A minibinder against a BrnT family toxin

The target is a bacterial toxin of the BrnT family. Its site comprises a strand from L31 to R35, the preceding F28, D29 and G30, and a helical patch of Y85, Y86, A88 and L89 that ends in G90 and G91.

Target sequence: MECEWNPAKNDSNIAHHGIDFEDARRIFDGLVLERIDDRFDYGEERIIAIGVVDGRELYVVYTMREERRRIISARRVTRYEREAYYQALGG

Starting binder, 69 residues: QRPGRLIINFKDIGWSIVANVDGLKKEYGIDDDEVEEFLISFLEKNFPPELAEKGKKEVRRFFARRRRQ

Co-folded model of the target and the binder:
Amino acid sequence: MECEWNPAKNDSNIAHHGIDFEDARRIFDGLVLERIDDRFDYGEERIIAIGVVDGRELYVVYTMREERRRIISARRVTRYEREAYYQALGG
Amino acid sequence: QRPGRLIINFKDIGWSIVANVDGLKKEYGIDDDEVEEFLISFLEKNFPPELAEKGKKEVRRFFARRRRQ
């Protein structure tokens, strides 16, 4: 499955998070944990994917556009988020 | 055709596992049996026992189908 993105969003993501979407897309070549992002009404279905690239655990938000993943943002999972996240799986 | 992507839906908690088997084999230089073992270990390590058992059944079923292809 291919990925796409808005180049201006990628530039902003690099500036704010230091993550290039071209690198972030590689999580989908391995193992990811996914859930629908239901914390807010975005007007579209957004999916949270957590996976690893180059030993770094990434938190990627995307939406489906036909048969392509449109990446919206990508950042590192924080230590606090990892702890809360894995507790939610346990719970 | 041999299935290449494993999806395990945990509907009760709203999470899914998605594994690209050929991608994992290429990334780590491992075979199907090693990917299967990796996924089972991941489930045991990160999921409560009842969910891990459900996931492991799905993993074993998936790789059994791959072997028949």
């Amino acid at each position: 499955m291919e990925c796409e993105w808005n180049p201006a969003k990628n530039d902003s993501n690099i500036a704010h998070h230091g993550i290039d979407f071209e690198d972030a897309r590689r999580i989908f070549d391995g193992l990811v944990l996914e859930r629908i992002d239901d914390r807010f009404d975005y007007g579209e279905e957004r999916i949270i994917a957590i996976g690893v690239v180059d030993g770094r655990e990434l938190y990627v938000v995307y939406t489906m556009r036909e048969e392509r993943r449109r990446i919206i943002s990508a950042r590192r999972v924080t230590r606090y988020e990892r702890e809360a996240y894995y507790q939610a799986l346990g719970g | 055709q041999r299935p290449g992507r494993l999806i395990i839906n945990f509907k009760d908690i709203g999470w899914s596992i998605v594994a690209n088997v050929d991608g994992l084999k290429k990334e780590y230089g491992i075979d199907d049996d090693e990917v299967e073992e990796f996924l089972i270990s991941f489930l045991e390590k990160n999921f409560p026992p009842e969910l891990a058992e459900k996931g492991k059944k799905e993993v074993r079923r998936f790789f059994a189908r791959r072997r028949r292809q």

The binder's second strand pairs with the target's strand, while its second helix and the following loop lie against target L31, L33, L89 and G90. All structures and effects on binding described here are computed, not measured. Every change is made in the binder, and each candidate is compared with the running best, initially the starting design.

The first candidate, S16N/G23E/V35A, shows a large decrease in predicted affinity. Binder S16 originally makes a backbone hydrogen bond to target E34, binder G23 grazes target D29, and binder V35 has no lasting contact. The variant cannot be placed reliably on the target. Asparagine is a poor strand former and glutamate could repel the aspartate, but neither explanation is tested alone.

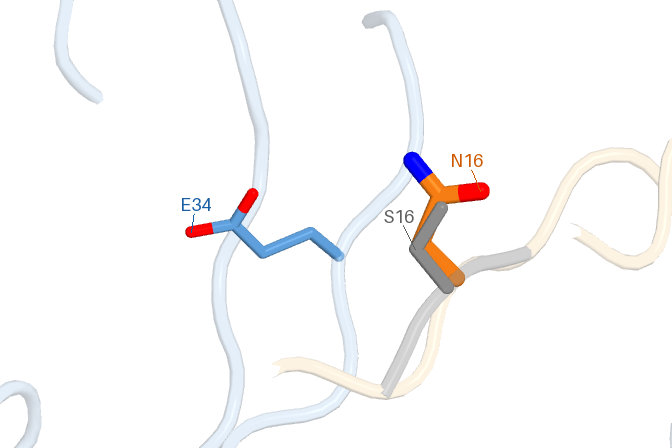
S16N near target E34, with the old side chain in gray, the new one in orange and target residues in blue. Only one of the repeated predictions is pictured each time, with dashes for its possible hydrogen bonds; the description keeps to bonds found in a majority of the models.

With W15Q/N46A/L51V, predicted affinity decreases sharply. Binder W15 spreads across target L33, E34, R35, I50, Y85 and L89, whereas glutamine keeps only L89 and a hydrogen bond to Y85. In the binder's helices, A46 settles against target Y86 and V51 loses a marginal contact with target L89. A polar group at position 15 is probably poor compensation for the lost hydrophobic cover.

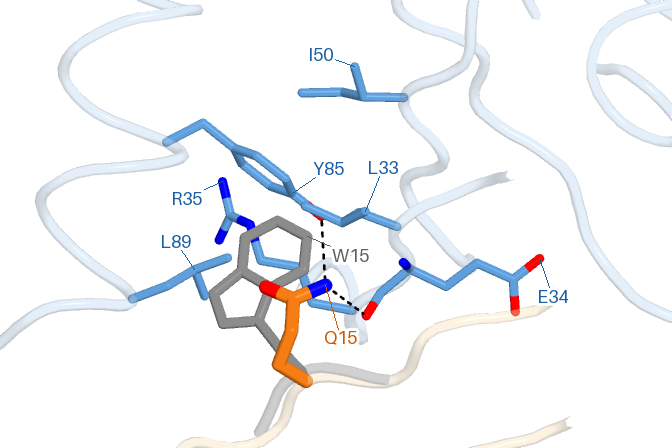
W15Q with target L33, E34, R35, I50, Y85 and L89.

W15I/S16T increases predicted affinity and becomes the running best. Binder I15 reaches less of the target than tryptophan but retains R35, Y85 and L89. Binder T16 preserves the backbone bond to target E34, although binder V18 loses its contact with that residue. The gain is thus not one of broader contact. Both new residues are beta-branched and may help hold the strand in shape for pairing.

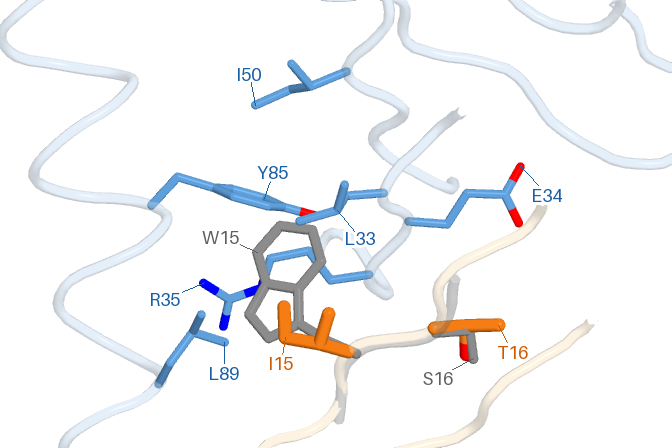
W15I/S16T with target L33, E34, R35, I50, Y85 and L89.

For V18M/F42E/N46K, the decrease in predicted affinity is large, and no dependable binding arrangement emerges. In the running best, binder V18 pairs with target V32, binder F42 covers target L31 and L33, and binder N46 just reaches target R82, Y86 and L89. Burying a carboxylate against leucines is a likely cost, though the other changes may contribute.

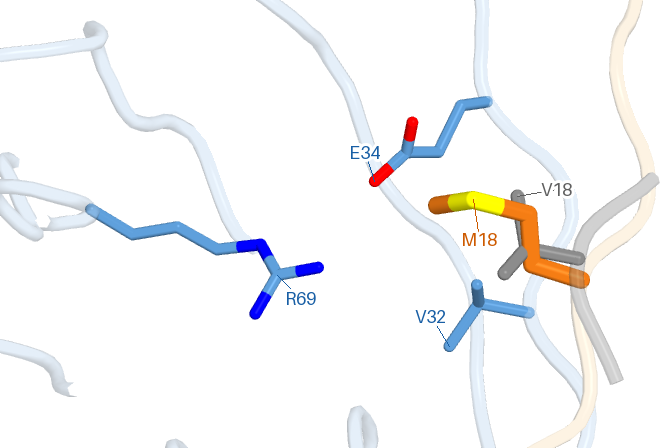
V18M with target V32, E34 and R69.

N20L/F38G also decreases predicted affinity greatly, leaving the binder's position uncertain. Binder N20 had rested against target D29 and bonded through its backbone to G30, while binder F38 had covered target L31. Glycine removes that cover and tends to destabilize a helix, and leucine may be ill suited to an acidic neighbor.

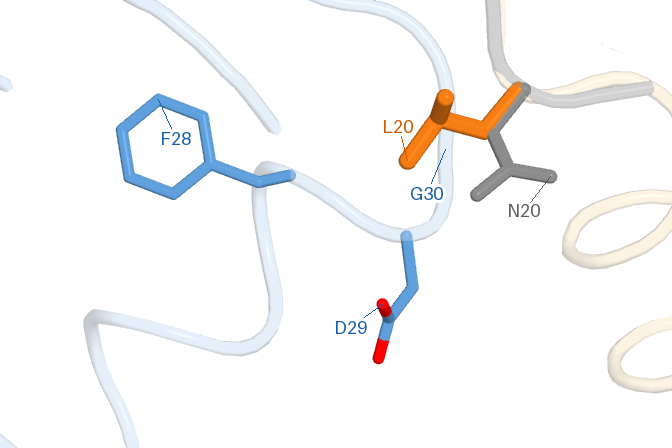
N20L laid onto the earlier design's pose, with target F28, D29 and G30.

Predicted affinity increases with I17M/F38Y/P48S, which is carried forward as the running best. Binder I17 only skims the target strand, but the longer, more flexible methionine lies against target L31 and L33. Binder Y38 keeps an aromatic ring on target L31. In the loop, binder S48 forms a backbone hydrogen bond with target L89 and contacts G90; unlike proline, serine has an amide hydrogen to donate. Binder I15 also gains contact with target L33. Closer packing and the new bond plausibly share the credit.

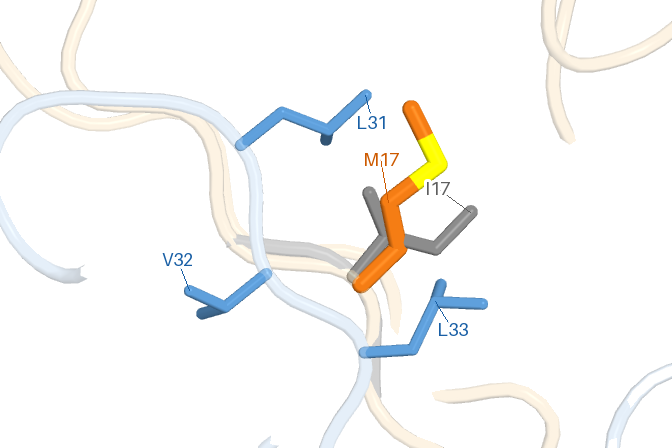
I17M with target L31, V32 and L33.

I15V/L24I/L51Y leaves predicted affinity about the same, and the running best stands. Binder V15 keeps target L89 but loses L33, R35 and Y85. Binder I24 meets target G30 as leucine did, and binder Y51 stays at the margin of target L89. The contacts do not explain why the shorter side chain has no evident cost, though valine remains hydrophobic and favorable in a strand.

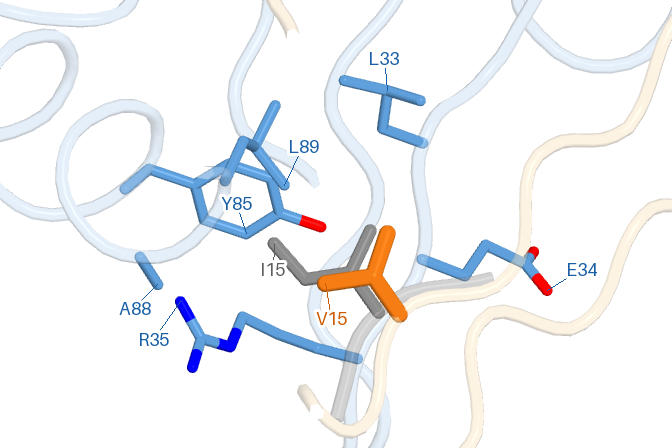
I15V with target L33, E34, R35, Y85, A88 and L89.

I15P/S48T brings a decrease in predicted affinity. Binder P15 retains target L33, R35 and L89 but loses Y85. Binder T48 stays against target G90 without the backbone bond to L89, and binder F42 picks up target Y86. Since the valine candidate loses more at position 15 and holds level, the missing bond or proline's strain on the strand is the likelier cause.

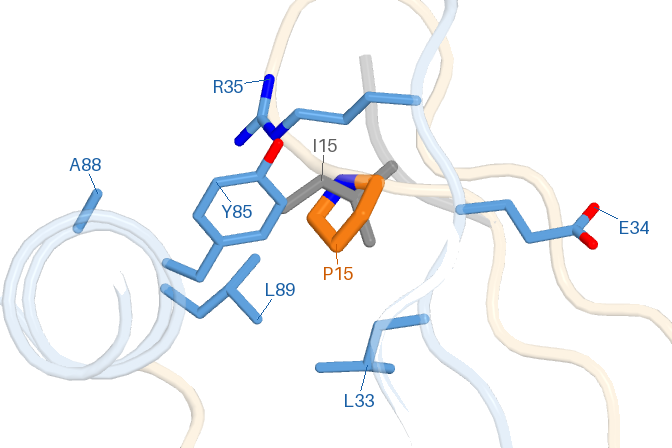
I15P with target L33, E34, R35, Y85, A88 and L89.

Predicted affinity decreases with I13M/N20S/F42I. In the loop before the binder's pairing strand, M13 keeps target L89 but gives up A88. Binder S20 preserves asparagine's contacts with target D29 and G30, while binder I42 reaches target L31 but no longer L33. Thinner hydrophobic cover at positions 13 and 42 may account for the result.

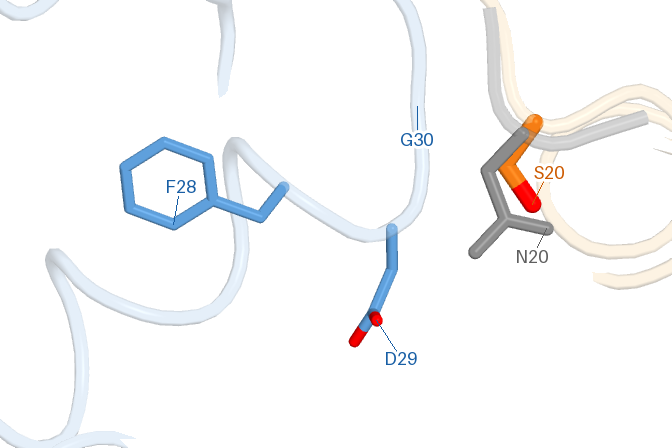
N20S with target F28, D29 and G30.

D12E/K25A/R68A makes no appreciable difference to predicted affinity and is not kept. These binder positions, in a loop and the first and third helices, have no persistent target contact before or after, which may explain why two positive charges can be spared.

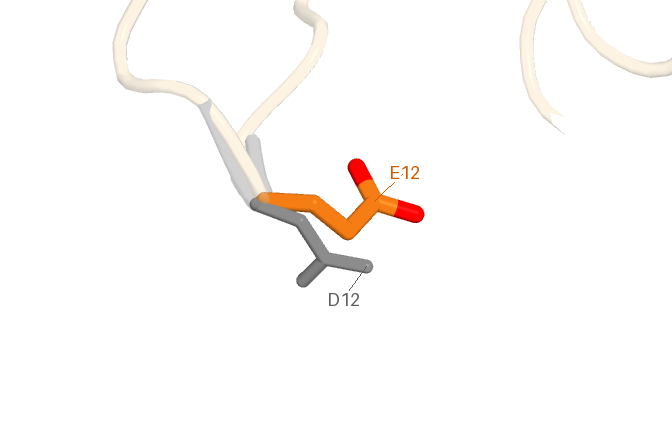
D12E, with no target residue close enough to be drawn.

With E27T/D31N, predicted affinity is again essentially unchanged. The changes remove negative charges from the binder's first helix and the following loop, where neither old nor new side chains engage the target.

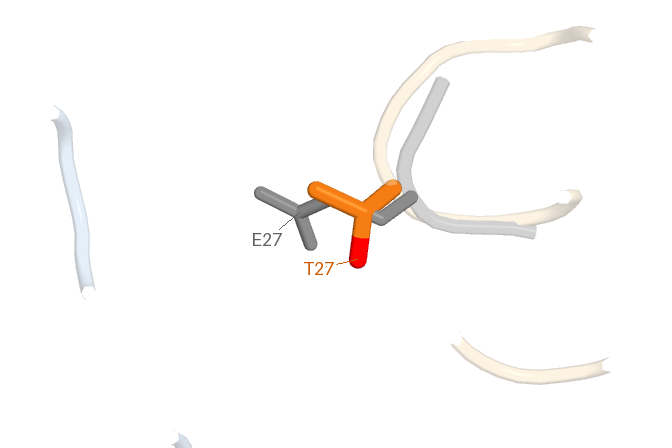
E27T, with no target residue near enough to show.

A large decrease in predicted affinity accompanies T16A/L24Q/F42Y, for which no convincing complex is obtained. Binder T16 had paired with target E34, binder L24 had lain against target G30, and binder F42 against target L31 and L33. Alanine favors a strand less than threonine does, and the other changes put polar groups into nonpolar contacts. Any of them could be responsible.

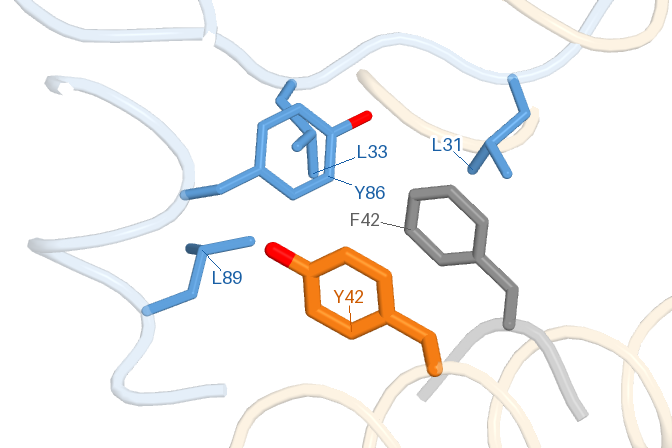
F42Y laid onto the earlier design's pose, with target L31, L33, Y86 and L89.

A19R/F42I decreases predicted affinity steeply, and the binder finds no well-defined position. Binder A19 sits at the edge of contact with target G30 and L31, and binder F42 spans target L31 and L33. Because the earlier candidate containing F42I still forms a defined complex, the bulky, charged arginine probably adds a penalty of its own.

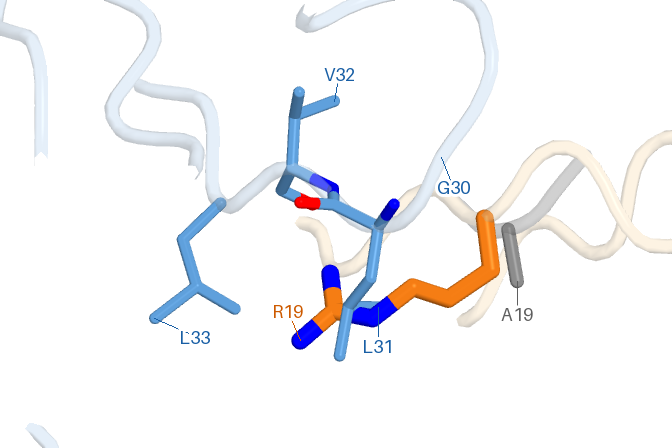
A19R laid onto the earlier design's pose, with target G30, L31, V32 and L33.

Predicted affinity holds level with P3L/R5V. Binder R5 lies near the like-charged target R69 in the starting design, but in the running best neither position has a regular target contact, and the replacements make none. There may be no repulsion left to relieve.

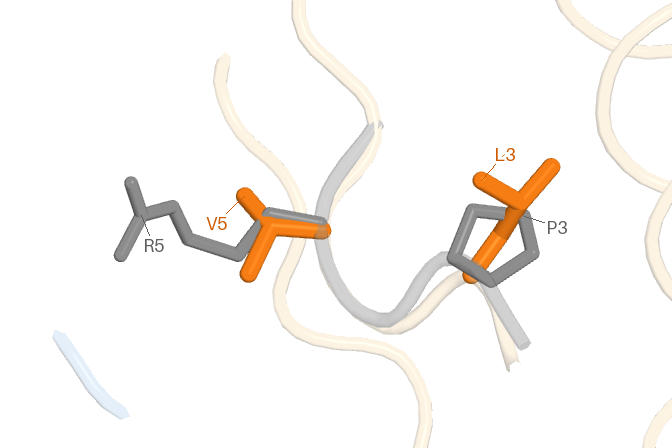
R5V and P3L, with no target residue close enough to be drawn.

R2N/E27T has little effect on predicted affinity. Both binder positions remain out of contact with the target. Binder N20 gains a hydrogen bond to the backbone of target F28, without evident benefit.

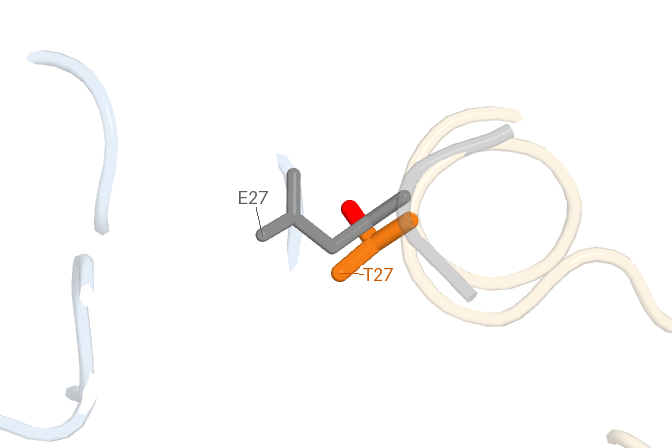
E27T, with no target residue within drawing distance.

For D12E/D31N, predicted affinity stays much as it was. Lengthening one acidic side chain and neutralizing another in the binder's loops neither makes nor breaks a target contact.

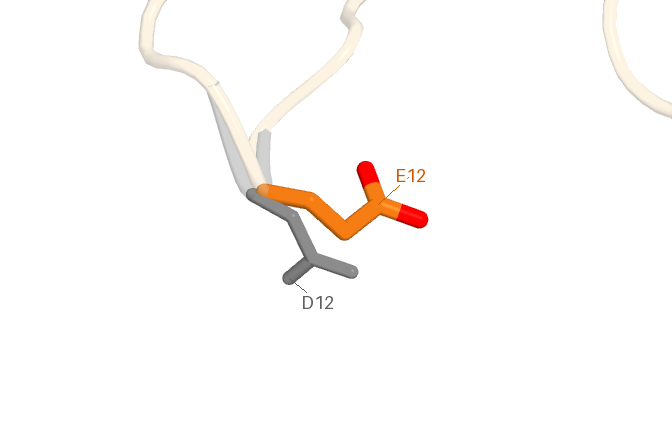
D12E, with no target residue near enough to show.

L6V/D12E yields no clear shift in predicted affinity. These conservative changes, in the binder's first strand and the loop after it, leave both positions clear of the target.

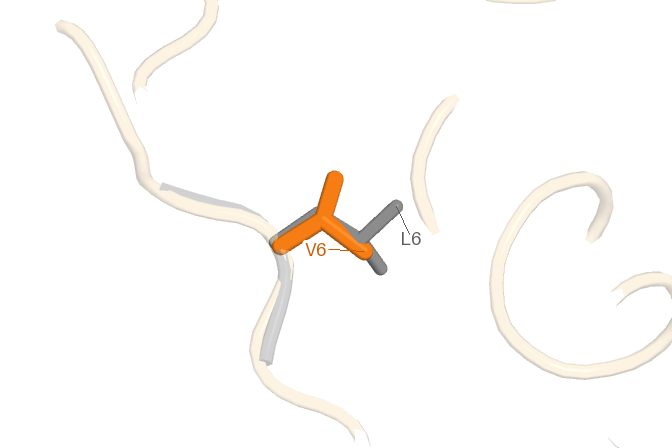
L6V, with no target residue close enough to be drawn.

The best design overall combines W15I/S16T with I17M/F38Y/P48S. Its modelled interface is confident, and its predicted affinity is far higher than that of the starting design.

Final binder: QRPGRLIINFKDIGITMVANVDGLKKEYGIDDDEVEEYLISFLEKNFSPELAEKGKKEVRRFFARRRRQ

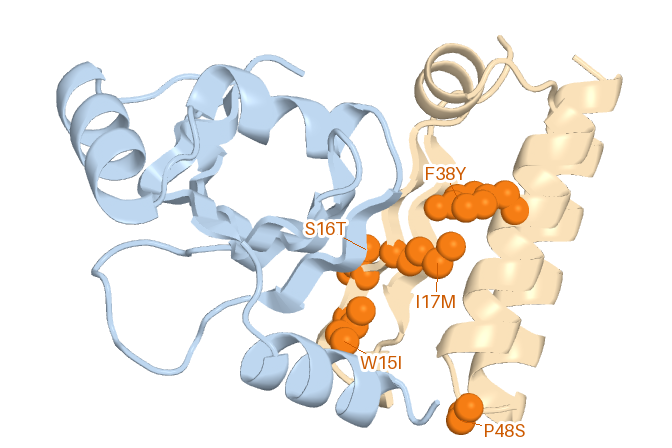
The whole final complex, with the target in pale blue, the binder in pale orange and the side chains that differ from the start as orange spheres.

For this target, the predictions favor a binder strand that pairs through positions 16, 18 and 20 with the backbone of target E34, V32 and G30. Beta-branched residues suit binder positions 15 and 16, with a hydrophobic one at 15 facing target L89. Target L31 and L33 are best covered by methionine at binder position 17 and phenylalanine at 42, supported on L31 by tyrosine at 38 and leucine at 39. Binder I13 and F47 add cover on target L89, serine at binder position 48 bonds to its backbone, and leucine or isoleucine at binder position 24 meets target G30.

Although changes always come in groups, the predictions argue against glutamine or proline at binder position 15, a large charged residue at 19, glycine at 38, and replacing F42 with anything smaller or more polar. The changes confined to positions away from the interface offer no predicted gain.